Scientist: The target is a SET domain-containing protein from an unclassified Aureispira, possibly just one domain of it, and the binder is a 63-residue minibinder.

Target: MSQQIPHIFVAHSTLHGQGVFTGAKINAGSIIEICPILYLPKNDIVALQTTIINDYYFEWGTNLDAGALALGYGSIYNHSFKPNAYYNVDMENNTLSIYALRTITPGDEITINYNGDPEDDSPLWFESK

Starting design: SALYRRLKSKGPTEDRIRRLLNMFKRDPAYVEAAARGASDEELVRLLEEWRKKNAALPKRDNR

Predicted starting complex, target first:
């Protein structure tokens, strides 16, 4: 199953590369997007290490030893330590869903916390670059 | 903690363990069980059920 609310769009982000933005208000707690995932078996992960896909997939599975490339806009949402959104996954249905953590104002970039937990402010080690 | 030891026995690195535990502790099943003082054994069982359905983390090392 896939779903994307109207008025979200991809554009240049001041945070990083491209980002996902909204043209309309999004209420706290509401669903923003249900993204199907493209499953990446363990051997594919090794092969992808030298490609741009290595920067975009989620570690996936009970032991985090597989991967998932979130389709729709799911792999485009940028990181913030003060996010306005969060993700959940559904391993039975192979989806990754984006929800509003708080009300999002038109024009805002929609962001998640790459630590997983929206309140986890531990540094991302790639930021040391 | 019993949750930490369970995850460590499964092979994830320290960073991944921390991130998964922070996410699991926001799950309604954990919040309810912890509030009523559930045993470590029950909490580990809930973690295992949660992992089967929910264990996914953004890759942080490149973005």
């Amino acid at each position: 199953m896939s779903q994307q609310i109207p008025h979200i769009f991809v554009a240049h982000s001041t945070l990083h590369g491209q980002g996902v933005f909204t043209g309309a208000k999004i209420n706290a707690g509401s669903i923003i997007e249900i993204c199907p995932i493209l499953y990446l078996p363990k051997n594919d992960i090794v092969a992808l290490q030298t490609t741009i896909i290595n920067d975009y997939y989620f570690e996936w599975g009970t032991n985090l030893d597989a991967g998932a490339l979130a389709l729709g806009y799911g792999s485009i949402y940028n990181h913030s330590f003060k996010p306005n959104a969060y993700y959940n996954v559904d391993m039975e249905n192979n989806t990754l869903s984006i929800y509003a953590l708080r009300t999002i104002t038109p024009g805002d970039e929609i962001t998640i916390n790459y630590n997983g937990d929206p309140e986890d402010d531990s540094p991302l080690w790639f930021e040391s670059k | 903690s019993a949750l930490y030891r369970r995850l460590k026995s499964k092979g994830p690195t320290e960073d991944r363990i921390r991130r998964l535990l922070n996410m699991f502790k926001r799950d309604p099943a954990y919040v309810e069980a912890a509030a009523r003082g559930a045993s470590d054994e029950e909490l580990v069982r809930l973690l295992e059920e949660w992992r089967k359905k929910n264990a996914a983390l953004p890759k942080r090392d490149n973005r």

How does the design sit?

Colleague: Its second helix lies across the target's L64 and the loop from Y114 to S122. Binder residues 56 to 58 form a short strand that pairs with the target's backbone at E59, and the tail reaches the target's Y56, Y114 and W125. All structures and outcomes here are computed predictions, with no assay behind them. Each trial alters the binder and is compared with the incumbent, the best design so far.

Scientist: What is the verdict on A to P at position 55 with P to S at position 58?

Colleague: Very detrimental, by prediction. The binder's A55 shares a backbone hydrogen bond with the target's G61, and its P58 rests against the target's F58, Y87 and Y114. The variant has no reliable placement. Proline lacks a backbone NH and serine offers aromatic rings little surface, so either could be responsible.

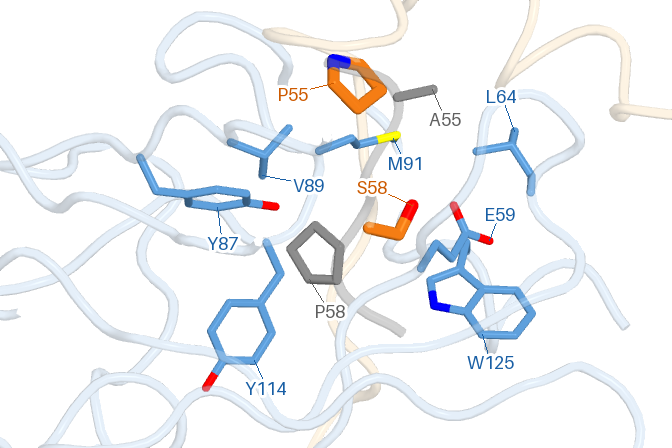
Positions 55 and 58, changed to P and S, near target Y87 and Y114, with old side chains gray, new ones orange and target residues blue. Dashes in these pictures mark polar contacts in a single prediction; only those that persist from model to model count as bonds in the text.

Scientist: With A to R at position 56 and D to H at position 61, would binding suffer?

Colleague: Yes, predicted binding suffers badly, and the docking becomes uncertain. The binder's A56 nestles against the target's W60 and V89, where arginine may be too large. The tail's D61, which lies on the target's W125, changes too, so the blame can't be assigned.

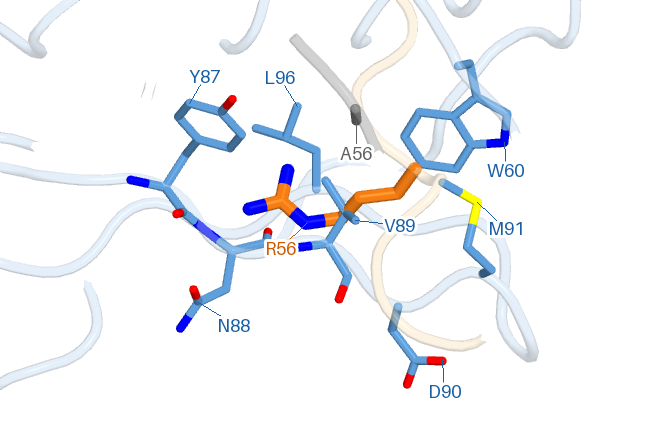
A to R at position 56, overlaid on the earlier pose, near target W60 and V89.

Scientist: I only have budget for improvements. Does A to D at position 56 with R to H at position 63 qualify?

Colleague: It doesn't; expected binding drops sharply, with no dependable pose. Aspartate brings charge to a greasy spot. Histidine probably can't match the reach of the binder's R63, which hydrogen-bonds to the target's Y114 and S75 backbone.

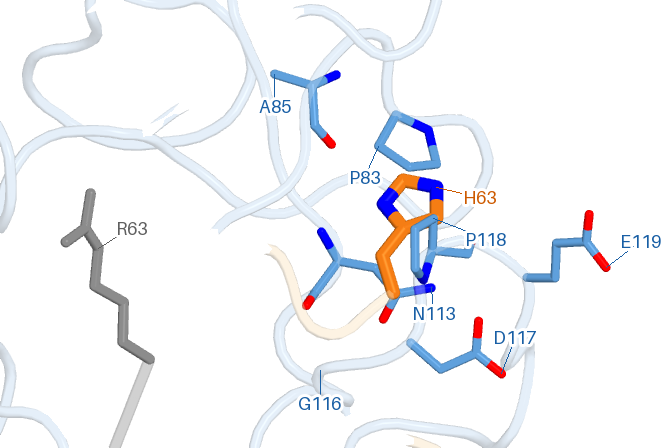
R to H at position 63, overlaid on the earlier pose, near target N113, G116 and D117.

Scientist: Briefly, what do K to G at position 52 and R to L at position 63 do?

Colleague: They severely erode predicted binding and leave the placement unresolved. The binder's K52 only grazes the target's T62 and M91, but glycine could loosen its helix. Leucine cannot make the side-chain hydrogen bonds of the binder's R63.

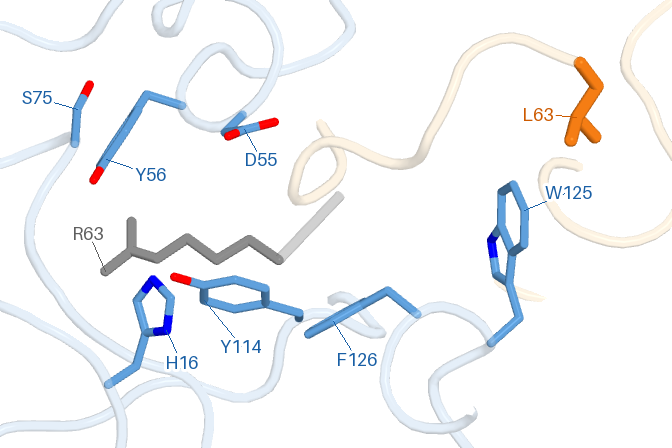
R to L at position 63, overlaid on the earlier pose, near target Y56, S75 and Y114.

Scientist: Your verdict on L to H at position 57?

Colleague: Strongly detrimental in the prediction, with no convincing pose. The binder's L57 pairs its backbone with the target's E59 and lays its side chain on the target's L64. Histidine could still pair, which suggests that the side chain's fit matters.

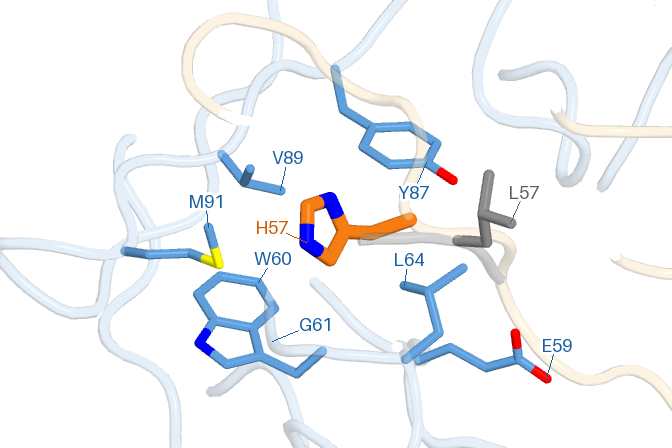
L to H at position 57, near target E59 and L64.

Scientist: Would A to Y at position 56 with D to F at position 61 hurt binding?

Colleague: Yes, modelled binding suffers greatly, and no clear arrangement emerges. Aromatic rings might seem to suit the target's W60 and W125, but tyrosine may overfill the space that alanine occupies. The effect of phenylalanine can't be separated out.

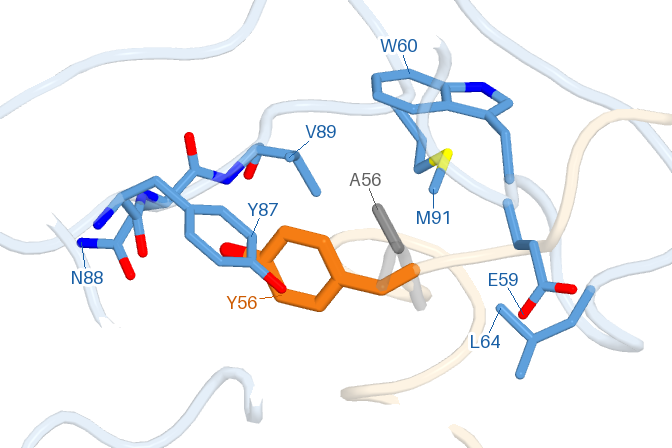
A to Y at position 56, overlaid on the earlier pose, near target W60, Y87 and V89.

Scientist: Does R to G at position 60 earn a place in my budget?

Colleague: No, predicted binding goes down. The binder's R60 lies against the target's Y114, L124 and W125 and hydrogen-bonds to its N115 and P123 backbone. Glycine merely brushes the target's Y114, and the second helix trades some contacts. The lost side chain is the likely cost.

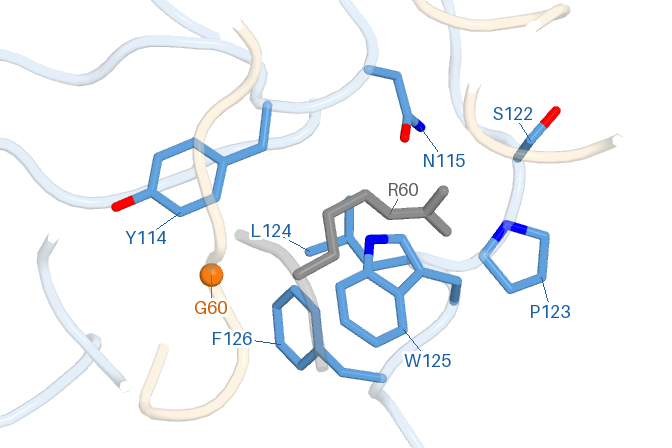
R to G at position 60, near target Y114, N115, L124 and W125.

Scientist: How does L to F at position 20 change binding?

Colleague: It erodes computed binding drastically. The binder's L20, in the second helix, touches the target's L64, whereas the variant finds no trustworthy pose. Both side chains are hydrophobic, so shape is probably the issue.

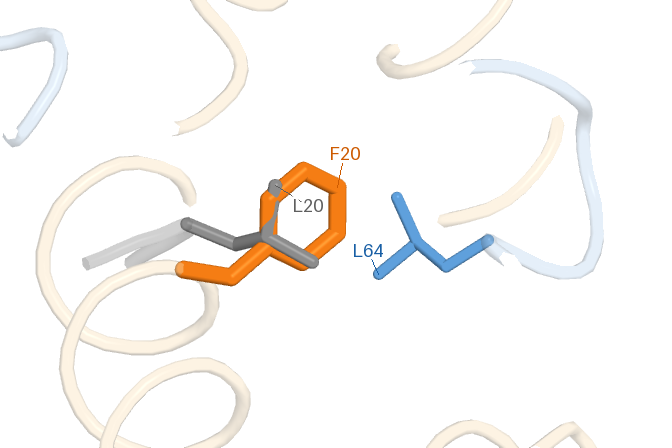
L to F at position 20, beside target L64.

Scientist: And the verdict on P to L at position 12?

Colleague: Predicted to be beneficial, and it becomes the incumbent. This loop proline has no lasting target contact, while leucine reaches the target's N63, plausibly extending the interface. The tail also adjusts: the binder's N62 leaves the target's D55 for its H16 and Y114.

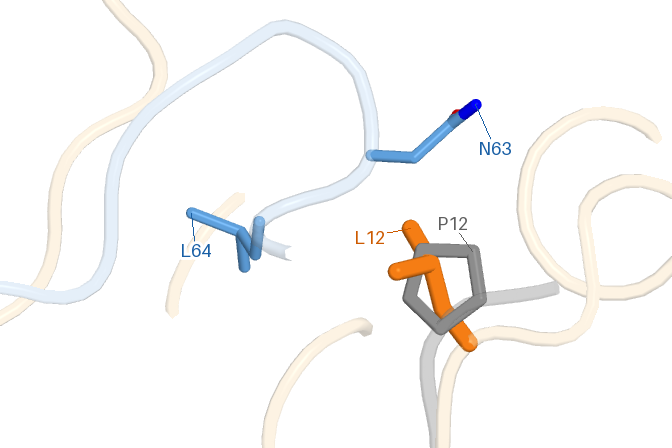
P to L at position 12, beside target N63 and L64.

Scientist: If S to A at position 9 were added, would binding suffer?

Colleague: No, it is expected to hold about steady. Neither residue at this first-helix position keeps contact with the target. A few contacts shift elsewhere, and the incumbent stays.

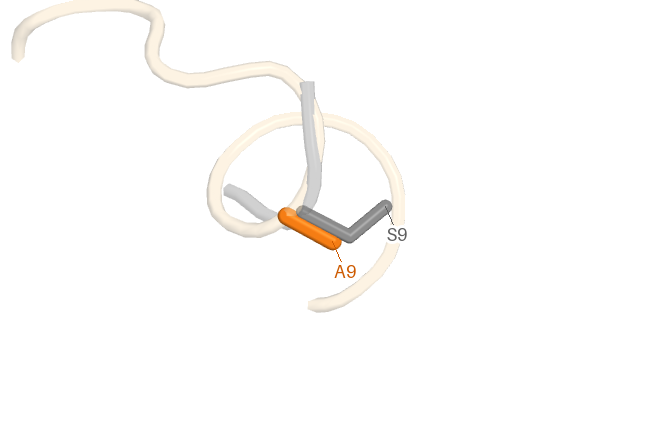
S to A at position 9, with no target residue close enough to draw.

Scientist: Is R to N at position 19 with L to P at position 20 worth funding?

Colleague: No, predicted binding plunges and the pose is uncertain. The binder's R19 hydrogen-bonds to the target's backbone at Y114 and N115, which asparagine may not reach. Proline could both kink the helix and give up leucine's contact with the target's L64.

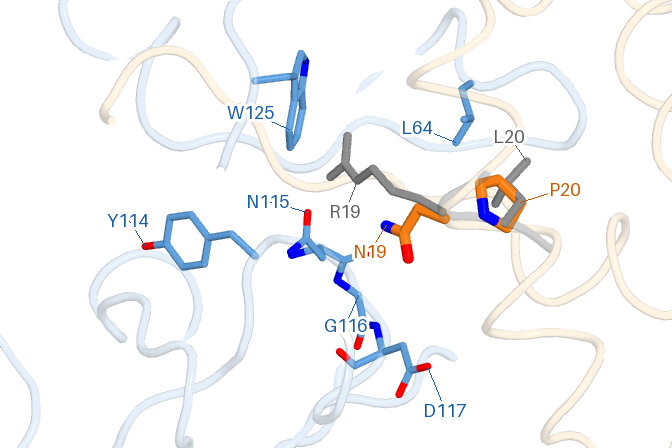
R to N at position 19 and L to P at position 20, overlaid on the earlier pose, near target L64, Y114 and N115.

Scientist: What is the effect of R to K at position 26 with L to A at position 57?

Colleague: They erode modelled binding heavily, leaving no credible placement. The binder's R26 forms salt bridges with the target's D117 and E119. Lysine keeps the charge but alters the geometry, while alanine may fall short of the target's L64.

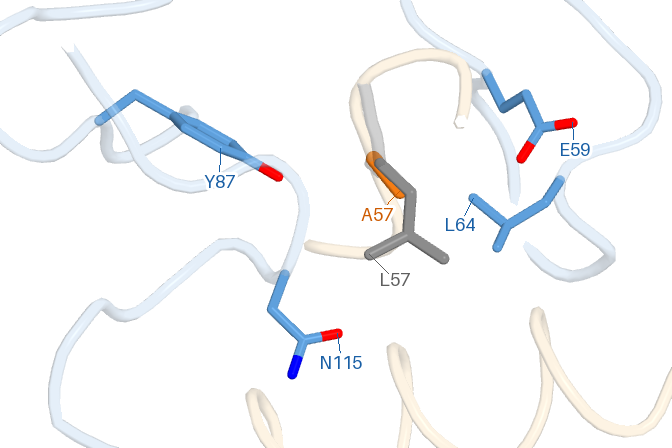
L to A at position 57, near target E59 and L64.

Scientist: What verdict for A to L at position 56 with L to N at position 57?

Colleague: Highly detrimental, as predicted, without a settled pose. Leucine may crowd the target's W60 and V89, and asparagine puts a polar group by its L64. Every replacement for the binder's A56 so far has come with a second substitution, so a need for smallness remains an inference.

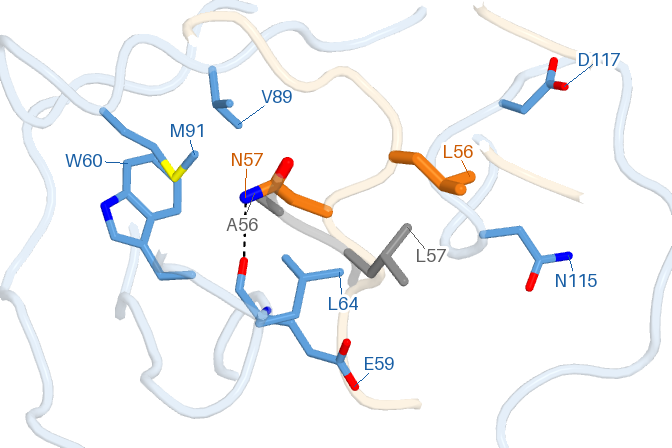
A to L at position 56 and L to N at position 57, near target W60, L64 and V89.

Scientist: Would binding suffer from L to F at position 12 with L to V at position 20?

Colleague: Yes, by a wide predicted margin. Phenylalanine keeps the contact with the target's N63 and adds its L64, but valine scarcely reaches that L64, and the binder's M23 loses the target's Y87. With the earlier phenylalanine at position 20, this hints that leucine's shape fits best there, though position 12 could contribute.

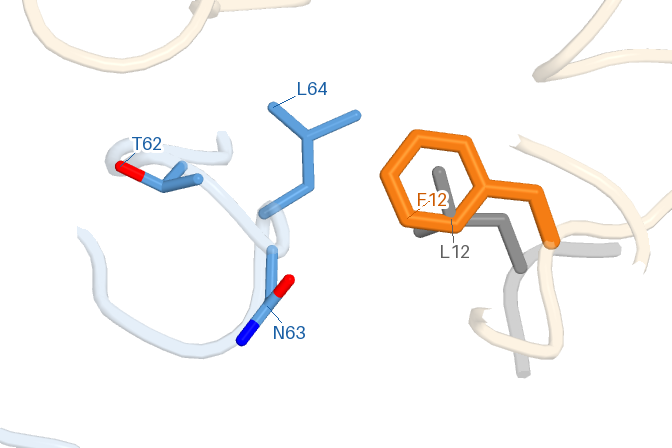
L to F at position 12, near target T62, N63 and L64.

Scientist: Does L to F at position 20 with R to K at position 51 make my budget?

Colleague: It doesn't; expected binding falls steeply, with no reliable docking. The binder's R51 hydrogen-bonds to the target's T62 backbone and N63. The phenylalanine is already very damaging alone in an earlier prediction, so this says little about lysine.

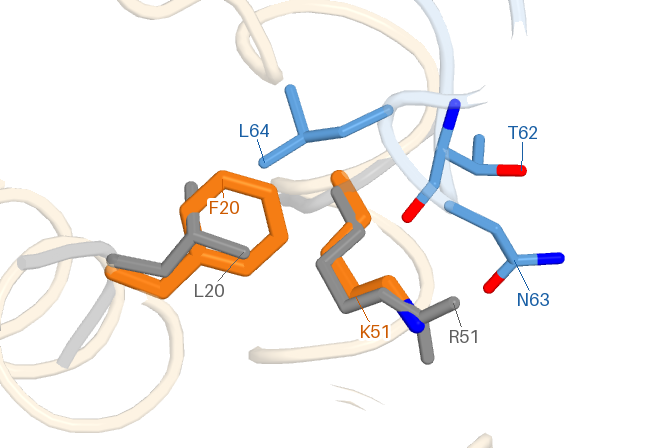
R to K at position 51 and L to F at position 20, near target T62, N63 and L64.

Scientist: What about P to Y at position 58 with R to H at position 60?

Colleague: They greatly erode predicted binding, and the placement is unclear. Tyrosine may not fit where compact proline sits among the target's F58, Y87 and Y114. Histidine may also miss the target's W125, which arginine touches in the incumbent.

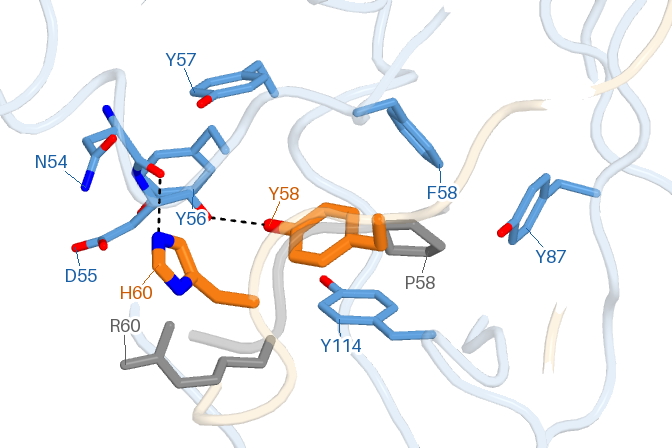
P to Y at position 58 and R to H at position 60, near target F58, Y87 and Y114.

Scientist: Verdict on L to I at position 57 with R to K at position 60?

Colleague: Predicted to be very detrimental. Isoleucine keeps leucine's contacts, but lysine forms a salt bridge with the target's D55 instead of lying on its W125. The binder shifts, and its second helix loses contacts with the target's D117, E119 and S122. Either substitution might drive that movement.

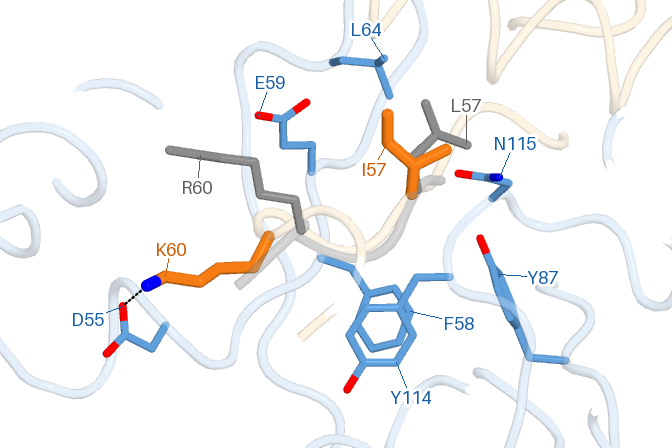
L to I at position 57 and R to K at position 60, near target D55, E59 and L64.

Scientist: Would R to Q at position 16 with R to L at position 51 weaken binding?

Colleague: No, predicted binding improves, and this is the new incumbent. Glutamine swaps a salt bridge with the target's E59 for a hydrogen bond and still touches its L64. Leucine gives up arginine's hydrogen bonds but stays against the target's T62. The binder's L12 now also reaches the target's L64, and its R18 bonds to the target's N115. Closer packing may help, but the contacts don't fully explain the gain, and neither substitution can take sole credit.

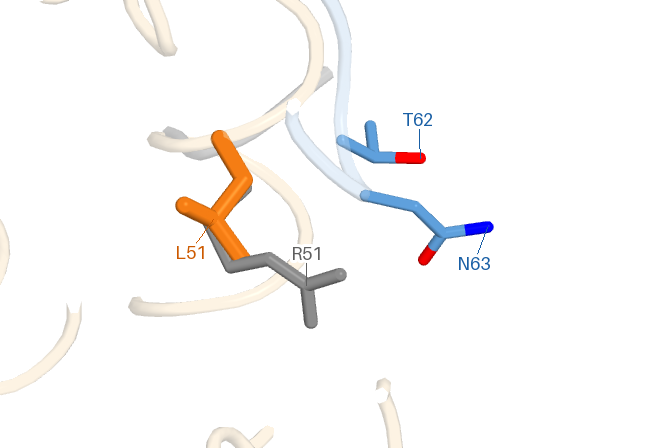
R to L at position 51, beside target T62 and N63.

Scientist: Does R to E at position 18 qualify for the budget?

Colleague: It doesn't; computed binding declines. The binder's R18 forms a salt bridge with the target's D120 and hydrogen bonds with its N115 and S122. Glutamate holds none of these, probably because it is shorter and repelled by the aspartate.

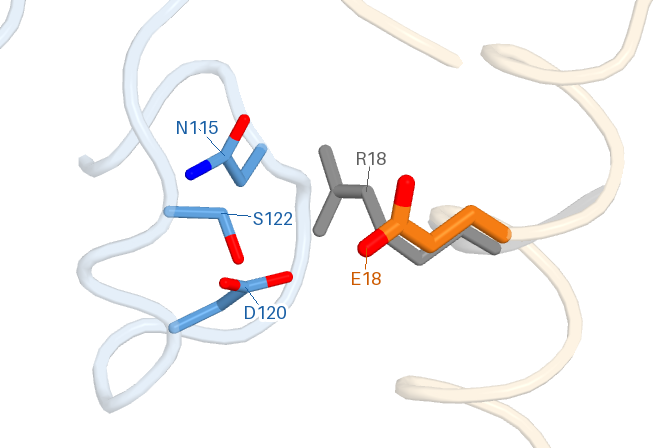
R to E at position 18, near target N115, D120 and S122.

Scientist: Which design comes out best overall?

Colleague: The one carrying P to L at position 12, R to Q at position 16 and R to L at position 51. It is predicted to bind far better than the start, with a confidently modelled interface.

Final design: SALYRRLKSKGLTEDQIRRLLNMFKRDPAYVEAAARGASDEELVRLLEEWLKKNAALPKRDNR

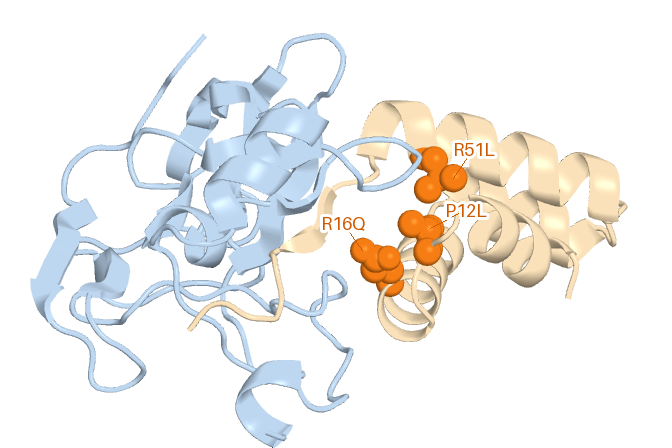
The final complex, with the target pale blue, the binder pale orange and side chains that differ from the start as orange spheres.

Scientist: So what does this target want from a binder?

Colleague: The predictions favor leucines at binder positions 12, 20 and 57, gathered around the target's L64. Avoid phenylalanine at 20 and histidine at 57; even similar side chains there fare poorly in paired substitutions. The binder's strand seems to need compact A56 and P58 against the target's aromatic and hydrophobic residues, so be wary of bulk or charge there.

They also favor binder arginines at 18, facing the target's acidic loop, and at 60, beside its W125. Avoid reversing the charge of the former or stripping the side chain from the latter. The binder's R19, R26 and R63 look worth keeping, though none is changed alone. At binder positions 16 and 51, charge appears dispensable, and the predictions prefer glutamine and leucine as a pair.